Mutating a minibinder against a DNA ligase D-like phosphoesterase

The target is a DNA ligase D-like protein from Motilibacter peucedani, a predicted 3'-phosphoesterase, possibly represented here by a single domain.

Target sequence: MVTDDRPAFVLHDHRKPRPHFDLRLEEDGVLRSWAVPRGLPEATGQNRLAVAVPDHDLDHLTYTDADKSIADIGWWEEESRTDKRLVFVLHGVRGPVRYALIRTDRDWLLHRTKSQP

The site takes in the target's N-terminal loop (Val2 to Arg6), a helical stretch (Leu58, Asp59, Leu61, Thr62), strand residues Ala8, Glu26, Ile70, Ile73 and Trp75, and loop residues Thr64, Gly74 and Val93. All structures and binding effects described here are predicted by computer, and none has been measured.

Starting binder, 71 residues: MKKKKYSAKYLLLIIAFRRIMRKMKKKGKNTAFLQLIFRRLAGNEKAFKKFLRFFAKMTGNKELQKLLKKQ

Modelled complex:
Amino acid sequence: MVTDDRPAFVLHDHRKPRPHFDLRLEEDGVLRSWAVPRGLPEATGQNRLAVAVPDHDLDHLTYTDADKSIADIGWWEEESRTDKRLVFVLHGVRGPVRYALIRTDRDWLLHRTKSQP
Amino acid sequence: MKKKKYSAKYLLLIIAFRRIMRKMKKKGKNTAFLQLIFRRLAGNEKAFKKFLRFFAKMTGNKELQKLLKKQ
């Protein structure tokens, strides 16, 4: 529903320095951000590398330029959270998809869960 | 029953307008009327775009004007 008060997300398609994606989740007045070099997992059970990057201000939600476009946009909802795992649903153009961001020693894994809404 | 589906361009307008209202609220401005408009019209893309065109012109919001032009 378009009147949903849930926080926003954006997936940027970023061409420089090398093609990659940036997943940004609105939380606590900023955009928590991860570089996802290979993009979001496309199959259930698939994992992708996610590299935490500095937070961005909220104006970045709608930002584009010649090298950065919006691949997806909408809102997200948290389902569970621990120090090392965030389970959430992205409500983008193609409907809801559940993921988990799982902290490893150096980086994160972005996982598309087998159970989907 | 088929779920309602909005384009990325329209969702971008929705997010941009929510951002504008939140910025106004942080500055101490009353956003109650705008929130009412949003709740009533955001599900009707044609009607809400018409309101947004008026709103963007009235406020001089260049970013919103640009996003609307891409529609």

The binder's first helix makes most of the initial contacts, through Leu11, Leu12, Ile15, Arg18, Arg19 and Lys23. Each step is compared with the baseline, the best design up to that point.

The first step puts proline in place of binder Lys3, and predicted affinity decreases sharply. This loop lysine has no stable contact with the target, yet the variant cannot be placed with confidence. Proline restricts the backbone, which may matter, but the contacts offer no explanation. The baseline stays.

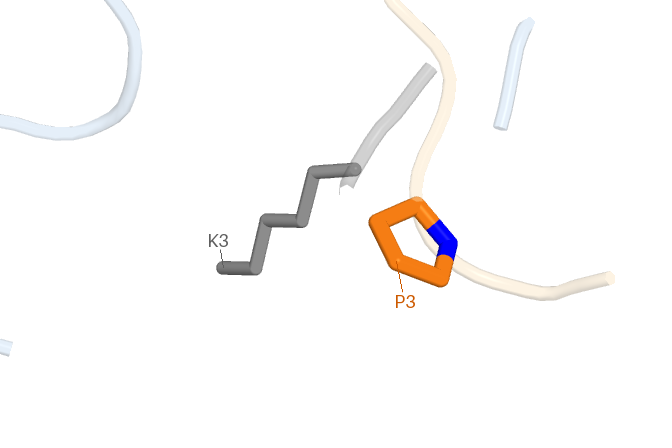
Proline in place of Lys3, overlaid on the earlier pose, with the old side chain gray and the new one orange; target residues, blue in these close-ups, are too distant to appear. Dashes in these pictures mark polar contacts in a single prediction; only those that persist from model to model count as bonds in the text.

With phenylalanine in place of binder Leu11 and leucine in place of Arg39, the design scores far below the baseline. Leu11 rests against target Ile73 and Val93, while Arg39, in the second helix, only grazes target Thr3. The variant has no reliable pose, so neither mutation can be singled out, and both are dropped.

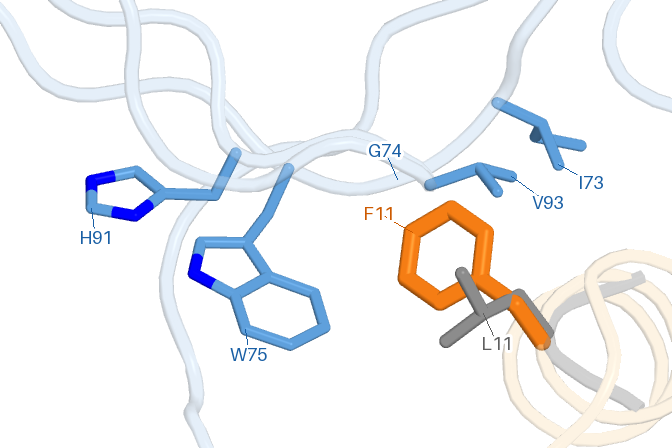
Phenylalanine in place of Leu11, overlaid on the earlier pose, with target Ile73, Gly74, Trp75, His91 and Val93.

Arginine in place of binder Lys4, together with glutamate in place of Arg39, has a strongly negative predicted effect. Again the binding mode becomes uncertain. Lys4 makes no lasting contact and Arg39 hardly any, so the contacts do not account for the loss. The starting design remains the baseline.

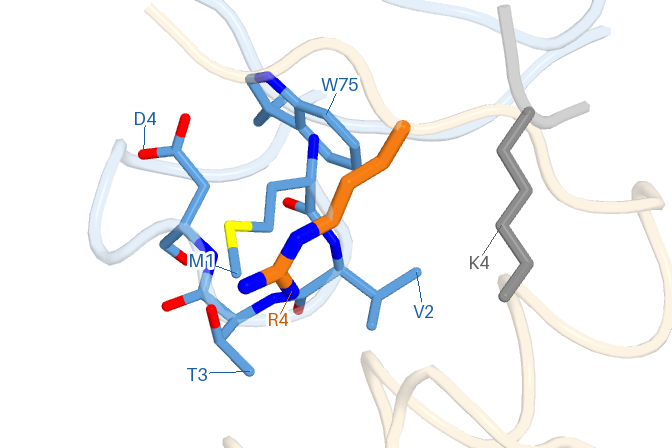
Arginine in place of Lys4, overlaid on the earlier pose, with target Met1, Val2, Thr3, Asp4 and Trp75.

Next come isoleucine in place of binder Leu12 and asparagine in place of Arg19, and predicted affinity increases. Ile12 keeps the leucine's contacts with target Thr62 and Ile70 and adds Ile73. Arg19 lay against target Leu58 and Leu61 and formed a salt bridge with Asp59; the shorter, neutral Asn19 instead hydrogen-bonds to the Leu58 backbone. Binder Arg22 also gains a hydrogen bond to the backbone of target Asp4. The credit cannot be divided, but the salt bridge from position 19 appears dispensable. Both mutations enter the baseline.

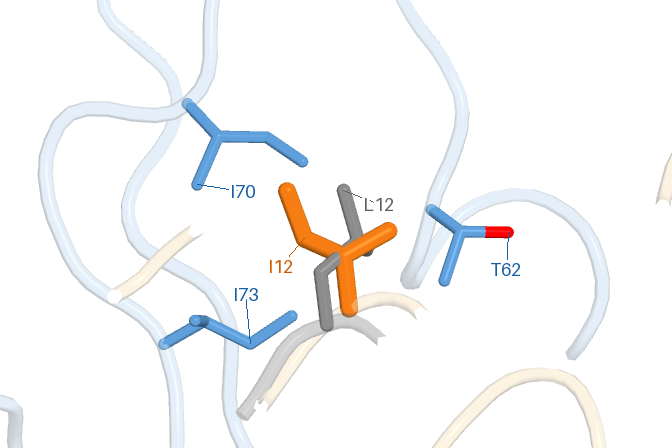
Isoleucine in place of Leu12, with target Thr62, Ile70 and Ile73.

Glutamate in place of binder Gln35 leaves predicted binding about the same. The glutamine, in the second helix, brushes target Asp4, whereas the glutamate has no persistent partner. Binder Ile15 also loses contact with target Gly74. Position 35 seems too peripheral for the added charge to matter, and the mutation is not kept.

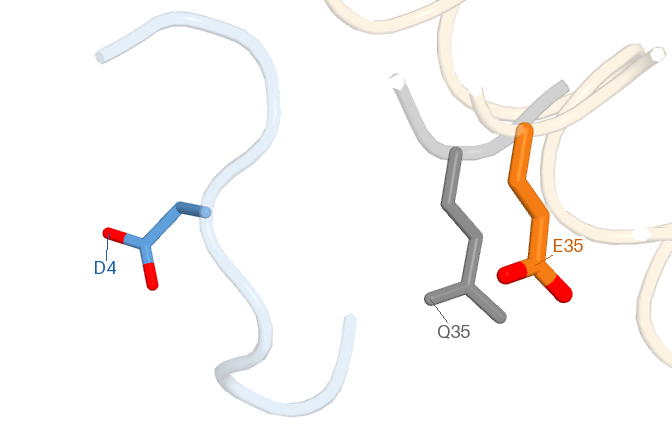
Glutamate in place of Gln35, with target Asp4.

A variant with phenylalanine in place of both binder Met1 and Leu11 ranks lower. Position 1 stays clear of the target either way. Leu11 contacts target Ile73, and the ring extends this to Gly74 and Trp75, while binder Ile15 loses Gly74. The larger side chain may gain its contacts at a neighbor's expense, though the pairing leaves the cause open. Neither mutation is retained.

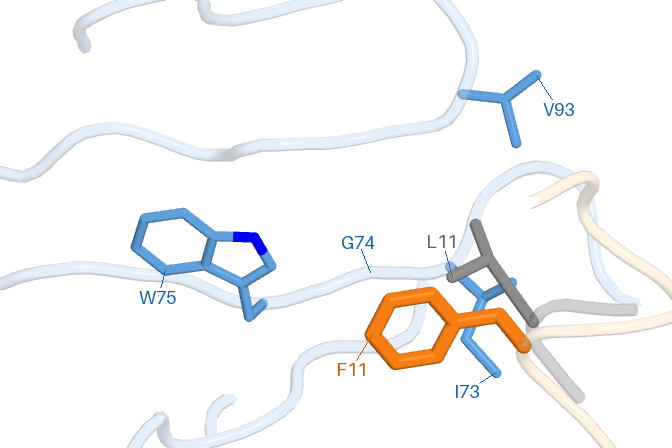
Phenylalanine in place of Leu11, with target Ile73, Gly74, Trp75 and Val93.

Valine in place of binder Ile15, with glutamine in place of Arg22, is predicted to diminish binding. Ile15 sits among target Ala8, Leu61, Thr62, Ile73, Gly74 and Trp75. Valine, one carbon smaller, no longer reaches Ala8, Gly74 or Trp75, and binder Ile14 also loses Trp75. In the same helix, Gln22 trades the arginine's salt bridge with target Glu26 for a hydrogen bond and gives up the Asp4 backbone. Looser packing, weaker charge pairing or both could be responsible. The baseline holds.

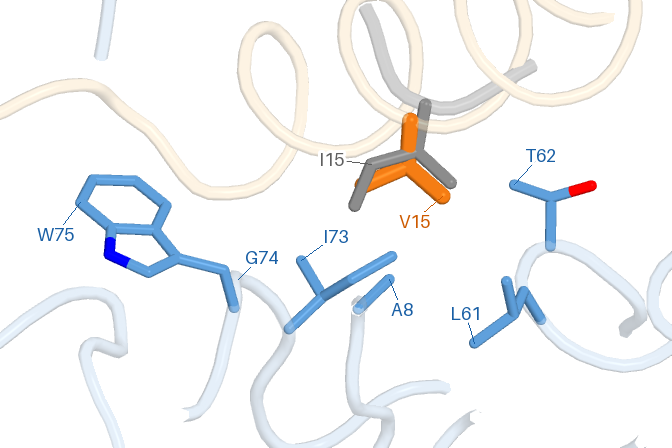
Valine in place of Ile15, with target Ala8, Leu61, Thr62, Ile73, Gly74 and Trp75.

Tyrosine in place of binder Arg18 lowers predicted affinity greatly. The arginine lies against target Asp4, hydrogen-bonds to the Arg6 backbone and forms a salt bridge with Glu26. Tyrosine holds no stable contact, and the binder adopts another pose. A flexible, positive side chain probably anchors the helix to this acidic region in a way a neutral ring cannot. Arg18 stays.

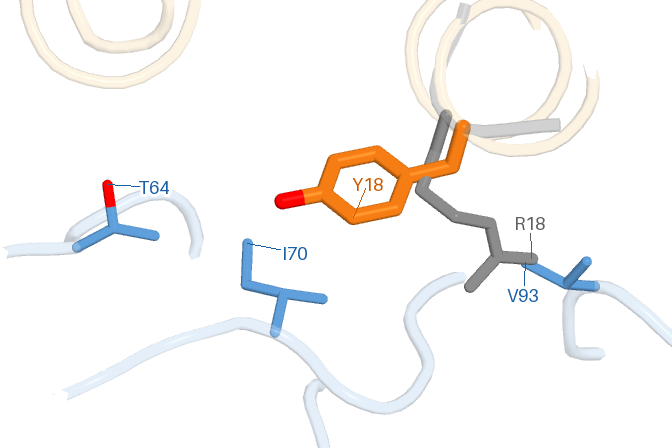
Tyrosine in place of Arg18, with the old binder overlaid on the new pose and target Thr64, Ile70 and Val93 drawn.

With glutamine in place of binder Arg18, the design also ranks far lower. The pose shifts, leaving Gln18 against target Ile70 and Ile73 instead of Asp4, Arg6 and Glu26. Glutamine can donate hydrogen bonds, so the result suggests that the position needs charge, reach or both. The mutation is discarded.

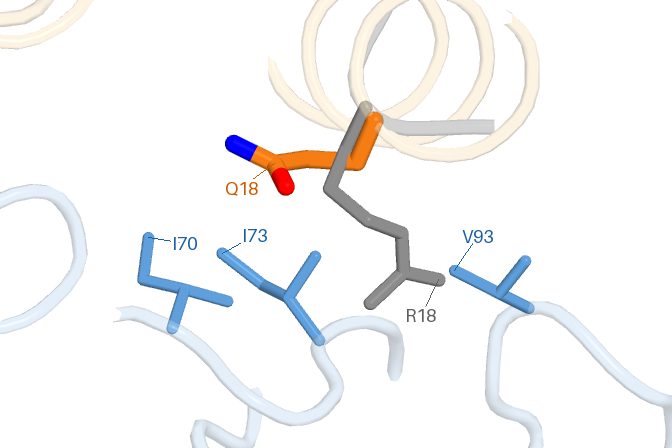
Glutamine in place of Arg18, with the old binder overlaid on the new pose and target Ile70, Ile73 and Val93 drawn.

Leucine in place of binder Asn19 and glutamate in place of Arg39 are together predicted to boost binding. Leu19 exchanges the backbone hydrogen bond for nonpolar contact with target Leu58 and Leu61, a plausible match for those greasy side chains. Arg39 lay against target Met1, while Glu39 only skims Thr3. Elsewhere in the binder, Ile14 gains target Val2, Arg18 stops packing against Asp4, and Arg22 loses its bond to the Asp4 backbone. Leu19 offers the readier explanation, but it is not tested alone. Both mutations are carried forward, although Glu39 was part of an earlier losing pair.

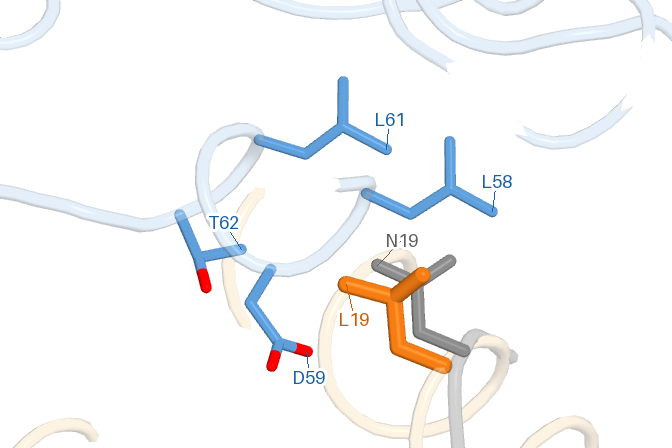
Leucine in place of Asn19, with target Leu58, Asp59, Leu61 and Thr62.

For tryptophan in place of binder Leu11, the predicted effect is strongly negative. Like phenylalanine, it spreads from target Ile73 onto Gly74 and Trp75. Binder Phe38 and Glu39 gain contacts with target Asp4 and Thr3, but along the first helix Ile12 loses target Ile73, Ile14 loses Val2 and Ile15 loses Gly74. This lone mutation suggests that a bulky ring here keeps the rest of the helix from seating well. Leu11 remains.

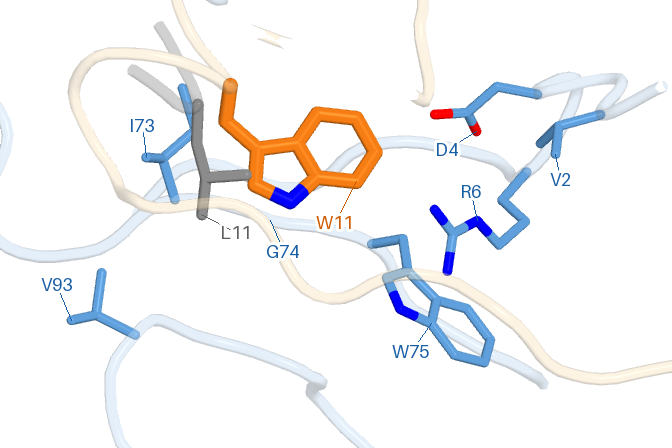
Tryptophan in place of Leu11, with target Val2, Asp4, Arg6, Ile73, Gly74, Trp75 and Val93.

Alanine in place of binder Ile12 scores above the baseline. Isoleucine presses against target Thr62, Ile70 and Ile73, and alanine only just reaches them, so added contact cannot explain the gain. A small side chain may let the helix settle more comfortably, and alanine also favors helical structure more than isoleucine does. Ala12 joins the baseline.

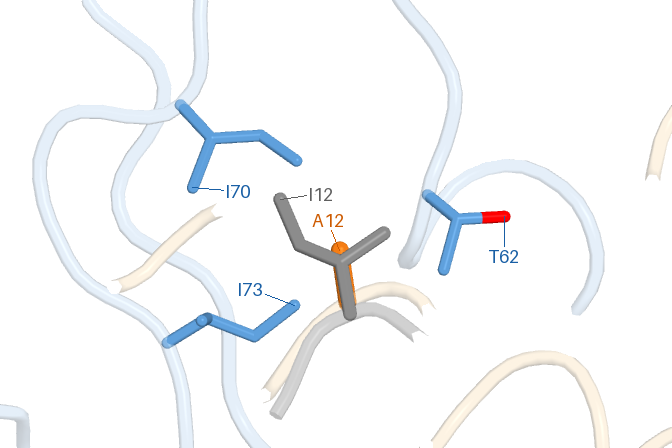
Alanine in place of Ile12, with target Thr62, Ile70 and Ile73.

With valine in place of both binder Ile15 and Ala42, predicted affinity decreases steeply. Val15 keeps target Leu61 and Ile73 but loses Ala8, Thr62 and Gly74. In the second helix, Val42 loses the alanine's light touch on target Val2 and Thr3. Binder Tyr6 and Ile14 release target Val2, and Leu11 releases Trp75. New polar links, from binder Arg18 to the target Thr3 backbone and from binder Lys25 to target Asp4, apparently do not compensate. Both Val15 variants point to an underfilled patch, though each carries a second mutation. The baseline is unchanged.

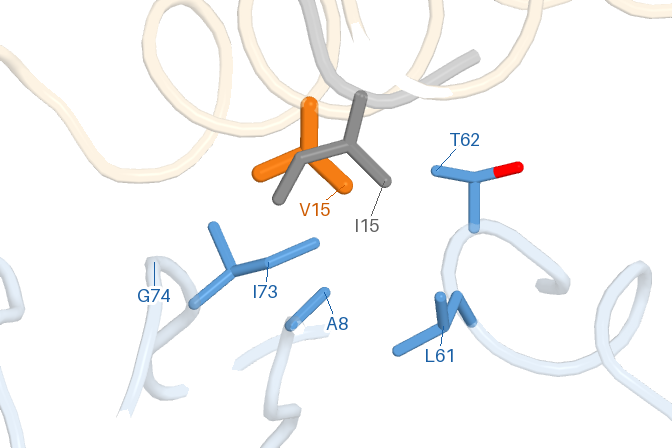
Valine in place of Ile15, with target Ala8, Leu61, Thr62, Ile73 and Gly74.

Lysine in place of binder Arg18, with asparagine in place of Glu63, ranks about level with the baseline. Lys18 preserves the arginine's hydrogen bond to the target Asp4 backbone. In the fourth helix, Glu63 has no steady partner by now, and Asn63 bonds to target Thr62. Binder Ala16 and Ala42 gain contacts with target Thr62 and Val2. The tolerance of lysine fits a need for a long, positive side chain, although Asn63 could mask a small cost. Neither is adopted.

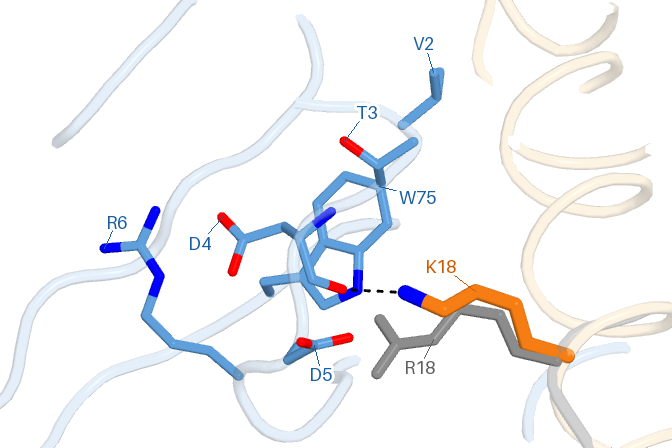
Lysine in place of Arg18, with target Val2, Thr3, Asp4, Asp5, Arg6 and Trp75.

Arginine in place of binder Lys4, this time alone, has essentially no predicted effect. Neither side chain engages the target consistently, and binder Leu11's loss of target Trp75 carries no clear penalty. The earlier drop with Arg4 and Glu39 may therefore reflect that combination or the starting background. Lys4 stays.

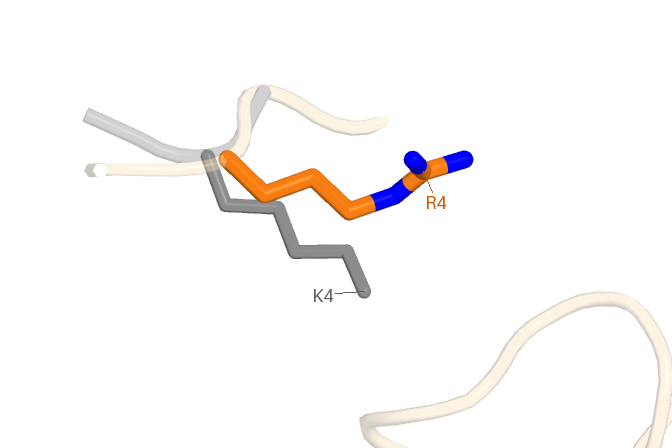
Arginine in place of Lys4, with no target residue near enough to draw.

Proline in place of binder Lys3, combined with methionine in place of Leu11, scores far below the baseline. Position 3 remains off the target, and Met11 keeps target Ile73 but loses Trp75. Binder Tyr6 and Ile14 lose target Val2, and Phe38 loses Thr3, while Arg18 gains a salt bridge with target Asp4. Since proline alone was damaging earlier, methionine cannot be assigned the blame. Both are dropped.

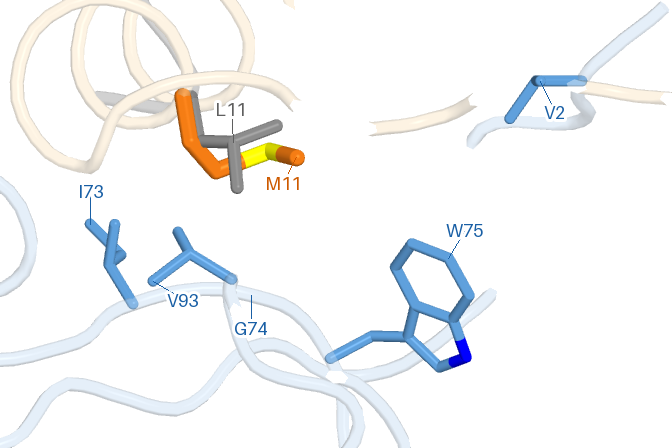
Methionine in place of Leu11, with target Val2, Ile73, Gly74, Trp75 and Val93.

The best design carries alanine in place of Leu12, leucine in place of Arg19 and glutamate in place of Arg39. It ranks far higher than the start, with a confidently predicted interface.

Final sequence: MKKKKYSAKYLALIIAFRLIMRKMKKKGKNTAFLQLIFERLAGNEKAFKKFLRFFAKMTGNKELQKLLKKQ

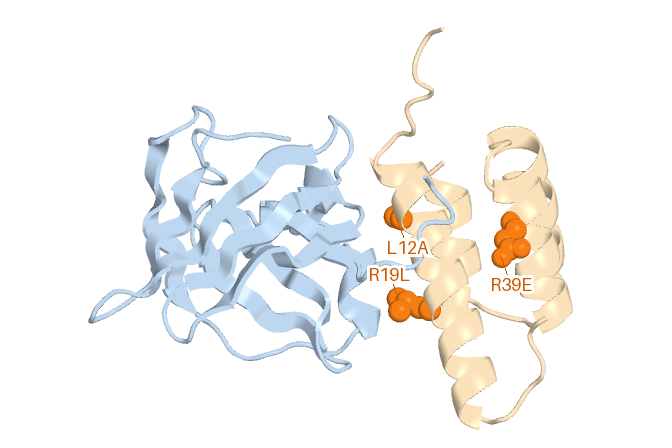
The final complex, with the target pale blue, the binder pale orange and side chains that differ from the start as orange spheres.

The predictions favor a binder whose first helix presents closely fitted aliphatic side chains. These are leucine at 11 against target Ile73 and Trp75, isoleucine at 15 among Ala8, Leu61, Thr62, Ile73 and Gly74, and leucine at 19 against Leu58 and Leu61, with a small alanine at 12. Positive residues border them: arginine, or perhaps lysine, at 18 by the target Asp4 backbone, Arg22 paired with target Glu26, and Lys23 with target Asp59. In the modelled complex, binder Tyr6 and Ile14 cover target Val2, binder Phe38 meets target Thr3, and binder Lys70 hydrogen-bonds to target Thr64.

The predictions disfavor aromatic bulk at binder position 11, neutral replacements at 18, proline at 3 and, less certainly, a shorter side chain at 15. Extra contacts at one position appear worthwhile only when its neighbors can keep theirs.